The starting design was a nanobody modelled against the autoproteolytic subunit of translesion error-prone DNA polymerase V from Neisseriales.

Target: MTLSLLPVALAPTAATTALMLARVQAGFPSPAASYAAGALDFNQYLVAHPPATFALYAAGDSMSDAGIDDGDLLVVDRAREAVSGDIVIVQLATEFTVKRLRKTPTGLELHPENARVPYPVLRPGDDEEWRLIGVVTFIVKHACPRSR

Starting nanobody: QVQLQESGGGLVQPGGSLRLSCAASGLTSRIDAVGWFRQAPGKEREFVAMIDTLFGFTDYADSVKGRFTISRDNGKNTVYLQMDSLKPEDTAVYYCAARVHYSYLTRDEDKYNSWGQGTQVTVSS

Modelled complex:
């Protein structure tokens, strides 16, 4: 099996925008504040390790309680060492899946996060065909349609 | 299990070239990356180069950038280290190593699970 997706080539040109330095309150009105603007480069913000970063679209709902819905764009870092609690991409035989990683004294566990659907916890053994592909560092959602 | 066998070492004059091979056998579908490390007499083993088996990403120690090239043969489970413009300070035992199961593109030798026996490279006039 050959992975047909290639790493996203990140543009060498900066993609900067204004960054409001004051935070916006979600729950109640805040006093009027002097807002300072910084600069945000999206490439630098999203990609810590450009040669080792790629993106893919999520499919299905096994991680919906972790905030990953069908069609979301996942940014994945292969140069980041995965630790318990990370959301990871794993290849199991020929298929890719997204799960929550848990390291236990007895081995590795891959947990779905959807309270409404009883997806199984996966416990791949050292003698099985699997590999951890990378750590999900960002989940990117469209809040509105891309074009109108 | 993954087993690794290096070949291609030898004696070469400064400025010369040498190509090392690392043949993998066993359960090779589990290999996430292959690295080359080297150990000169009286020194600690140091990272030389690595290639991942998913996308072919490469990384090189600064001391070998531009002179060494790591590559992979798609059909043979073999990784090569092409060493050009060799210098006396490249003299060392060269080891290939594999990282199994976990993606972590790293220079840290402790993260490599399988090791070959090593092959001697000697650069002298």

Numbering runs sequentially along each chain, not by an antibody scheme. All structures here were modelled, and every verdict on binding is a prediction drawn from them, not a measurement.

In CDR3, H101 and S103 made backbone hydrogen bonds with the target's strand at L132, while Y104 and L105 covered the target loop from R78 to E81. D32 in CDR1 and D52 in CDR2 formed salt bridges with target R78, and CDR2's L54, F55 and F57 lay on the neighbouring surface. This design was the first baseline, and each trial was compared with the best design up to that point.

## Trial 1: D32E and H101R

With D32E and H101R, predicted affinity fell. D32 had paired with target R78, and H101 had hydrogen-bonded to the backbone of target D126 and W130. Glutamate keeps the charge but reaches further, possibly misaligning the salt bridge. The variant could not be placed reliably, so its contacts were unknown.

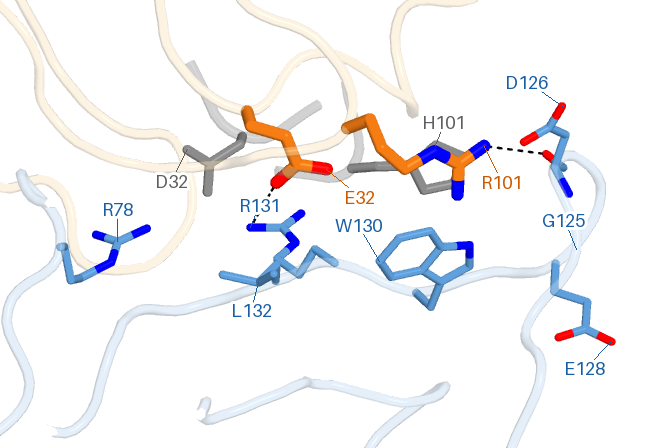
D32E and H101R near target R78, D126 and W130, with old side chains gray, new ones orange and target residues blue. Throughout, dashed lines are the polar contacts of just the one model drawn; the text counts only contacts that most of the models share.

## Trial 2: L54Y and Y104P

L54Y with Y104P was computed to be unfavorable. L54 had rested against target R78, R131 and I133, and Y104 against A79, R80 and E81. No dependable model emerged, but tyrosine may have crowded the first site, and proline both removes a ring and constrains the backbone.

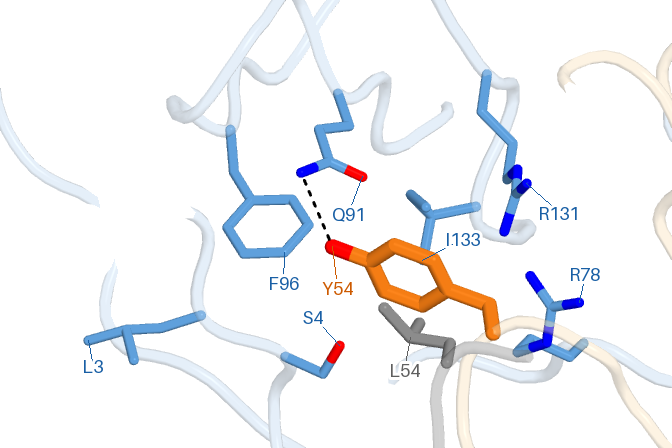
L54Y beside target R78, R131 and I133.

## Trial 3: F55I and H101R

Combining F55I and H101R raised predicted affinity sharply. F55 had spread over target L5, L6, P7, F54 and R78; the smaller isoleucine kept F54 and R78 and picked up A52. R101 preserved histidine's hydrogen bonds and packed against target W130 and R131, where its positive charge may have suited the nearby acidic loop.

Elsewhere, binder S29 gained a hydrogen bond to target E129, and binder L54 lost touch with I133. Neither mutation could be credited alone, and both entered the new baseline.

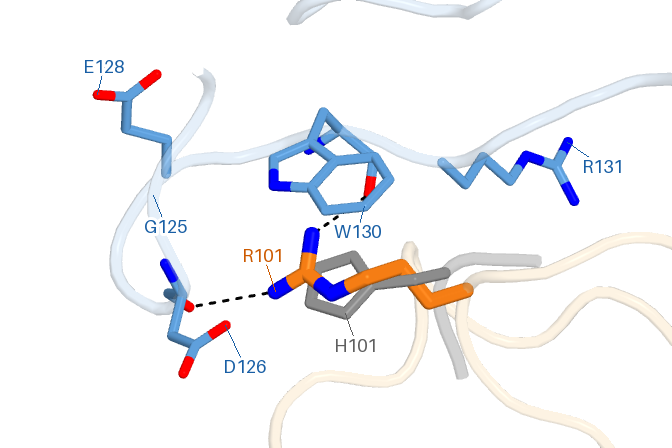
H101R beside target D126, E128, W130 and R131.

## Trial 4: D32Y and I55H

D32Y and I55H were predicted to be strongly deleterious, and the binder's position became uncertain. Tyrosine could not replace D32's salt bridge to target R78, while histidine brought polarity where I55 had met target A52 and F54. Either could explain the loss.

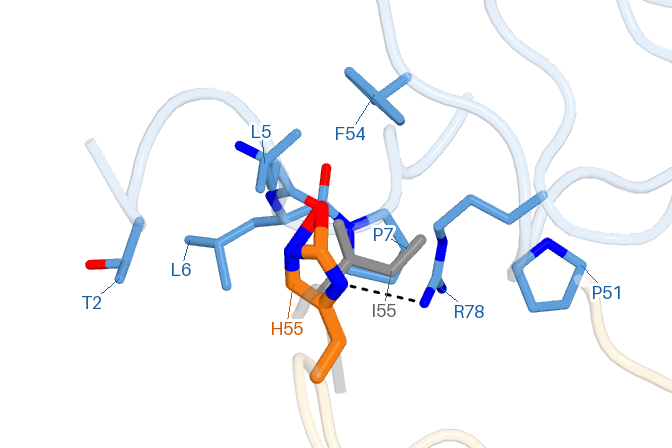
I55H near target P7, F54 and R78.

## Trial 5: L54F and S103I

Predicted affinity dropped steeply with L54F and S103I. L54 had packed against target F54 and R78, and S103 had hydrogen-bonded to the backbone of R78 and I133. Isoleucine lacks serine's hydroxyl, and both replacements add bulk, though no trustworthy structure was available to confirm crowding.

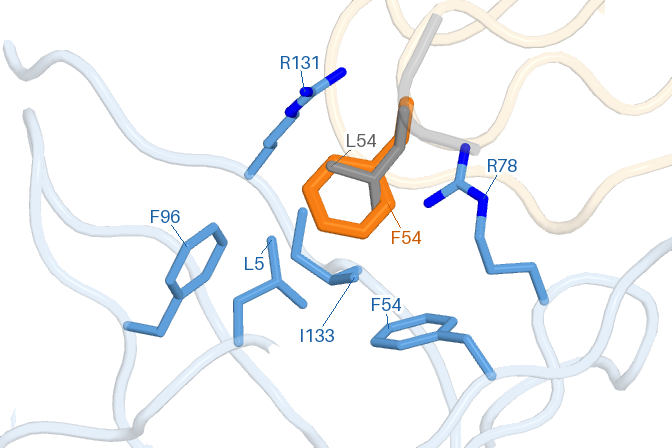
L54F among target F54, R78 and I133.

## Trial 6: D32Y and Y104V

The pairing of D32Y with Y104V was computed to be highly unfavorable and left the complex unresolved. Again the acid facing target R78 was gone, and valine was probably too short to cover target A79 through E81 as tyrosine had.

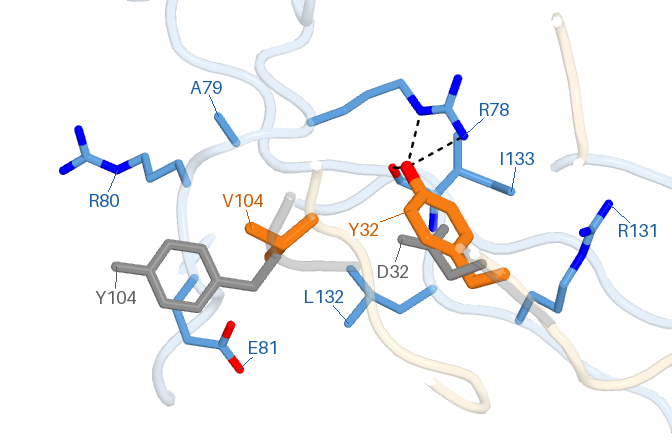
D32Y and Y104V around target R78, A79, R80 and E81.

## Trial 7: I55F and Y102S

I55F and Y102S lowered predicted affinity substantially. The first restored the original phenylalanine, and the second removed a ring that had lain against target L108 and W130. Serine probably left that hydrophobic patch uncovered, but no reliable arrangement was found to check this.

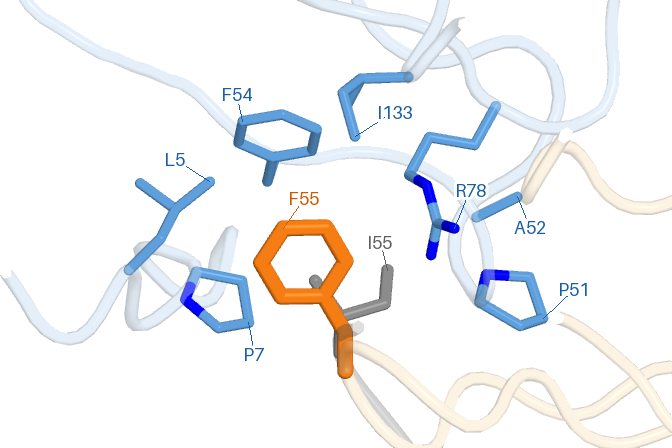
I55F near target A52, F54 and R78.

## Trial 8: L54I and R101Y

For L54I with R101Y, predicted affinity decreased greatly, and the placement was doubtful. Isoleucine branches closer to the backbone than leucine, perhaps fitting less well against target F54 and R78. Tyrosine may have failed to reproduce R101's hydrogen bonds to the backbone of target D126 and W130.

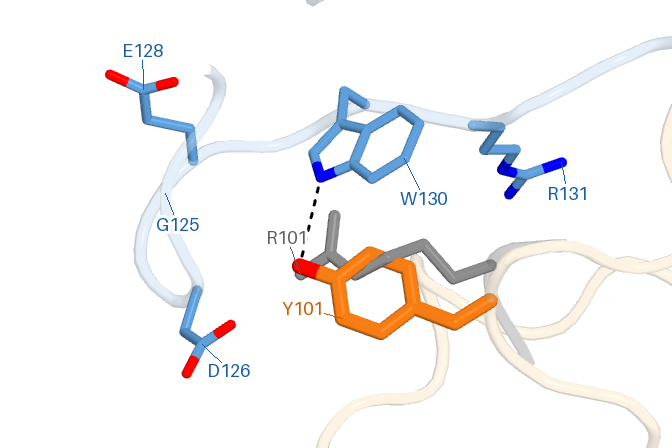
R101Y beside target D126, E128 and W130.

## Trial 9: S29T and R30K

S29T and R30K were predicted to be markedly deleterious. In CDR1, S29 had hydrogen-bonded to target E129, and R30 to the backbone of D126 and E128. Lysine keeps the charge but lacks arginine's broad hydrogen-bonding head, and threonine adds a methyl group. Without a credible model, the size of the loss went unexplained.

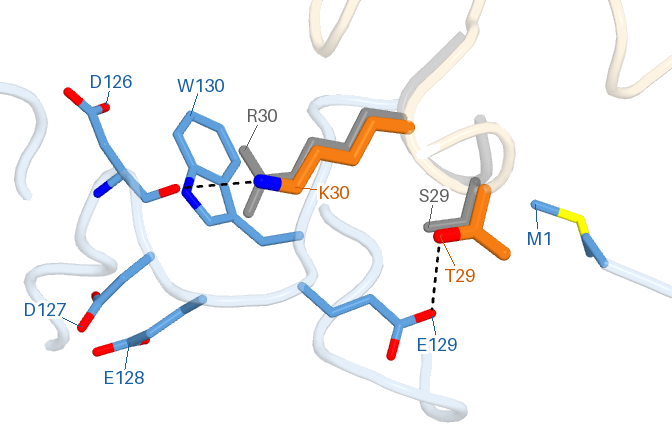
S29T and R30K facing target D126, E128 and E129.

## Trial 10: F57Y and L105Q

Together, F57Y and L105Q caused a large fall in predicted affinity, with no well-defined complex. F57 had lain on target P51 and A52, while L105 had packed against R78 and shared a backbone hydrogen bond with it. Both replacements added polarity at positions used for packing.

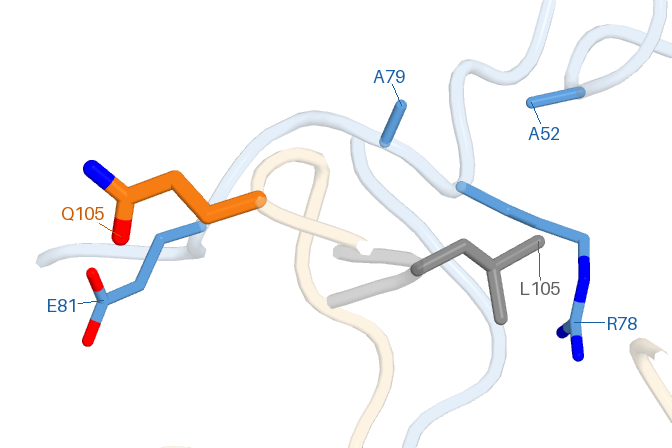
L105Q near target A52, R78 and A79, with the variant laid onto the earlier design's pose.

## Trial 11: T53A and I55L

T53A plus I55L was computed to be very unfavorable. Binder T53 had hydrogen-bonded to target R131, which alanine, lacking a hydroxyl, only grazed. L55 still met target F54 but lost isoleucine's packing against A52 and R78. Both losses plausibly contributed.

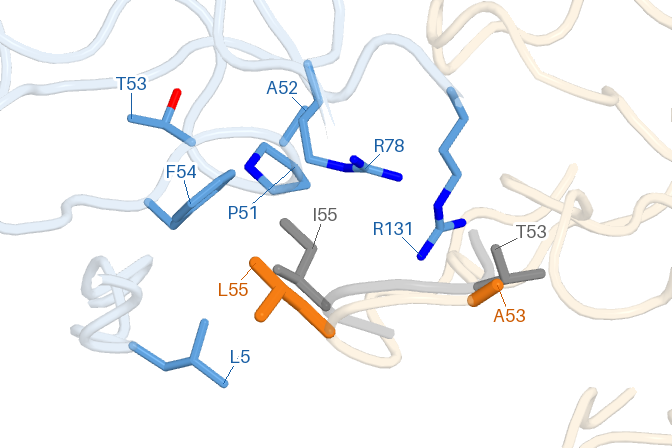
T53A and I55L near target A52, F54, R78 and R131.

## Trial 12: F57Y and Y102W

Predicted affinity rose with F57Y and Y102W. Y57 lay on target P51 and A52 as phenylalanine had. W102 kept target W130 and exchanged L108 for L101, K103 and L132, while binder L105 gained target A79.

Tryptophan's broader ring plausibly covered the strands better, although its effect was not isolated. Tyrosine's acceptability at 57 also made L105Q the likelier liability in trial 10. Both mutations were carried into the baseline.

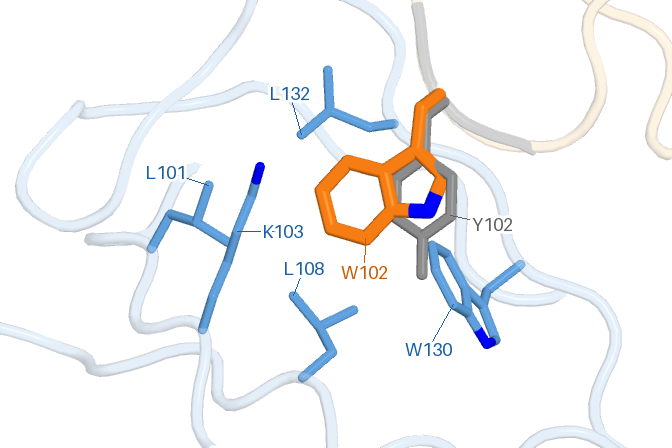
Y102W among target L101, K103, L108, W130 and L132.

## Trial 13: I55L and Y104F

I55L and Y104F were predicted to be deleterious. L55 retained target F54 and R78 but traded A52 for P7, and F104 covered target A79 through E81 just as tyrosine had. Such similar contacts did not clearly explain the decline.

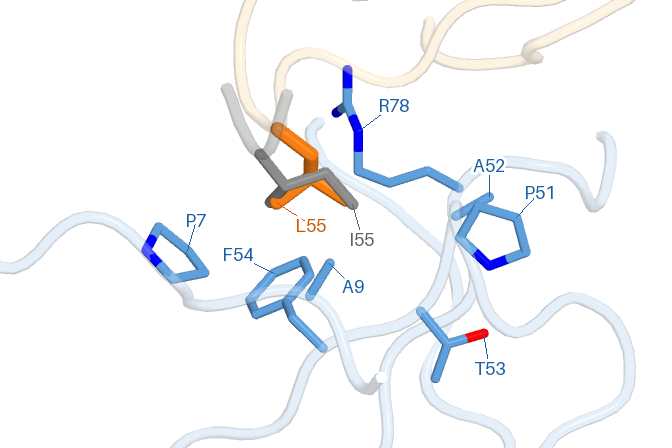
I55L near target P7, A52, F54 and R78.

## Trial 14: I55P and L105F

After I55P and L105F, predicted affinity fell a long way, and the binder had no convincing placement. Both original side chains had packed against target A52 and R78. Proline may have distorted CDR2, and phenylalanine may have been too large for leucine's space.

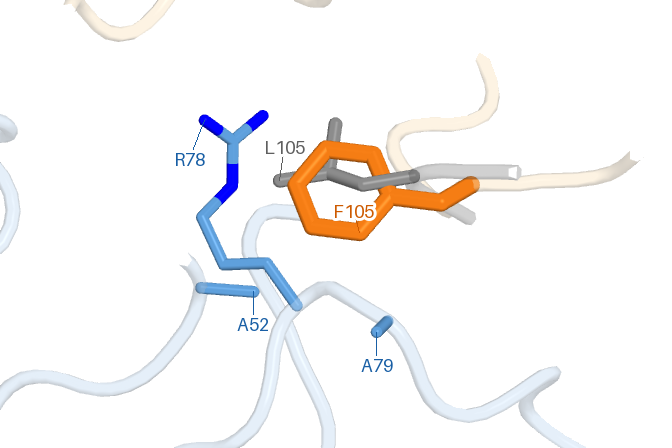
L105F beside target A52, R78 and A79.

## Trial 15: R101L and L105V

R101L with L105V was computed to be strongly unfavorable. Leucine could not supply arginine's side-chain hydrogen bonds to the backbone of target D126, E128 and W130. Valine shortened the side chain that had reached target A52, R78 and A79. These explanations stayed tentative because the modelled complex was unreliable.

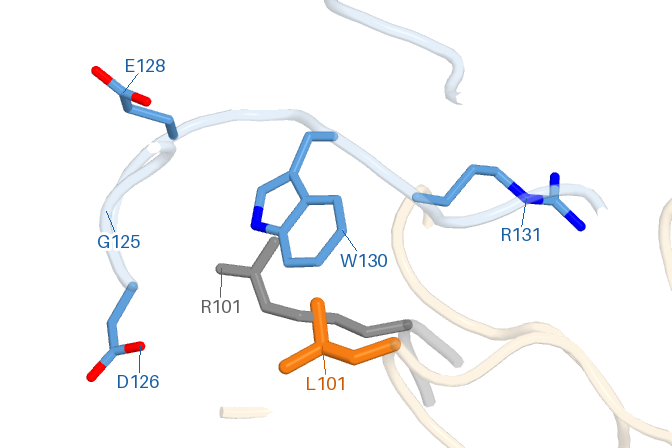
R101L beside target D126, E128 and W130.

## The best design

The design from trial 12 was the best overall, carrying F55I, F57Y, H101R and Y102W. Its predicted affinity was far above that of the start, although confidence in its modelled interface was only moderate.

Final nanobody: QVQLQESGGGLVQPGGSLRLSCAASGLTSRIDAVGWFRQAPGKEREFVAMIDTLIGYTDYADSVKGRFTISRDNGKNTVYLQMDSLKPEDTAVYYCAARVRWSYLTRDEDKYNSWGQGTQVTVSS

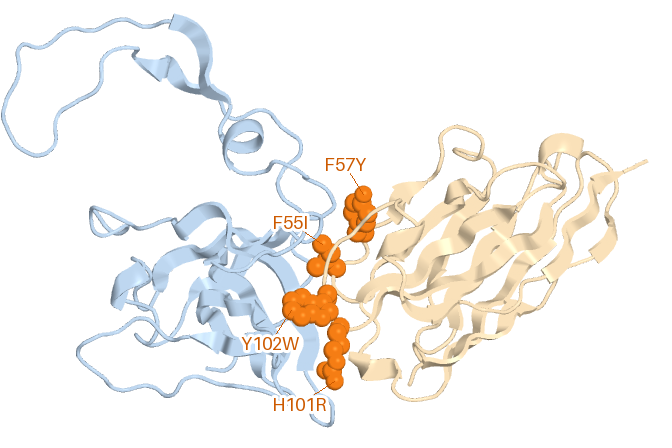
The final complex, with the target pale blue, the binder pale orange and side chains that differ from the start as orange spheres.

## What the target wants

The predictions favored a binder that surrounded target R78 with acidic D32 and D52 and aliphatic L54, I55 and L105. Binder R101 and S103 held the target's strand at L132 through backbone bonds. Binder S29, R30 and R101 offered hydrogen-bond donors to the acidic loop from D126 to E129, and binder T53 offered a hydroxyl to target R131.

Aromatic rings suited the flanking surfaces: W102 by target W130 and L132, Y104 over A79 through E81, and Y57 on P51 and A52.

Because mutations came in pairs, the cautions apply to combinations. The predictions disfavored variants that replaced D32, removed hydroxyls at binder 53 or 103, shrank the rings at 102 or 104, or put an uncharged side chain in place of R101. They also disfavored those that introduced proline or reshaped L54, I55 or L105, even conservatively.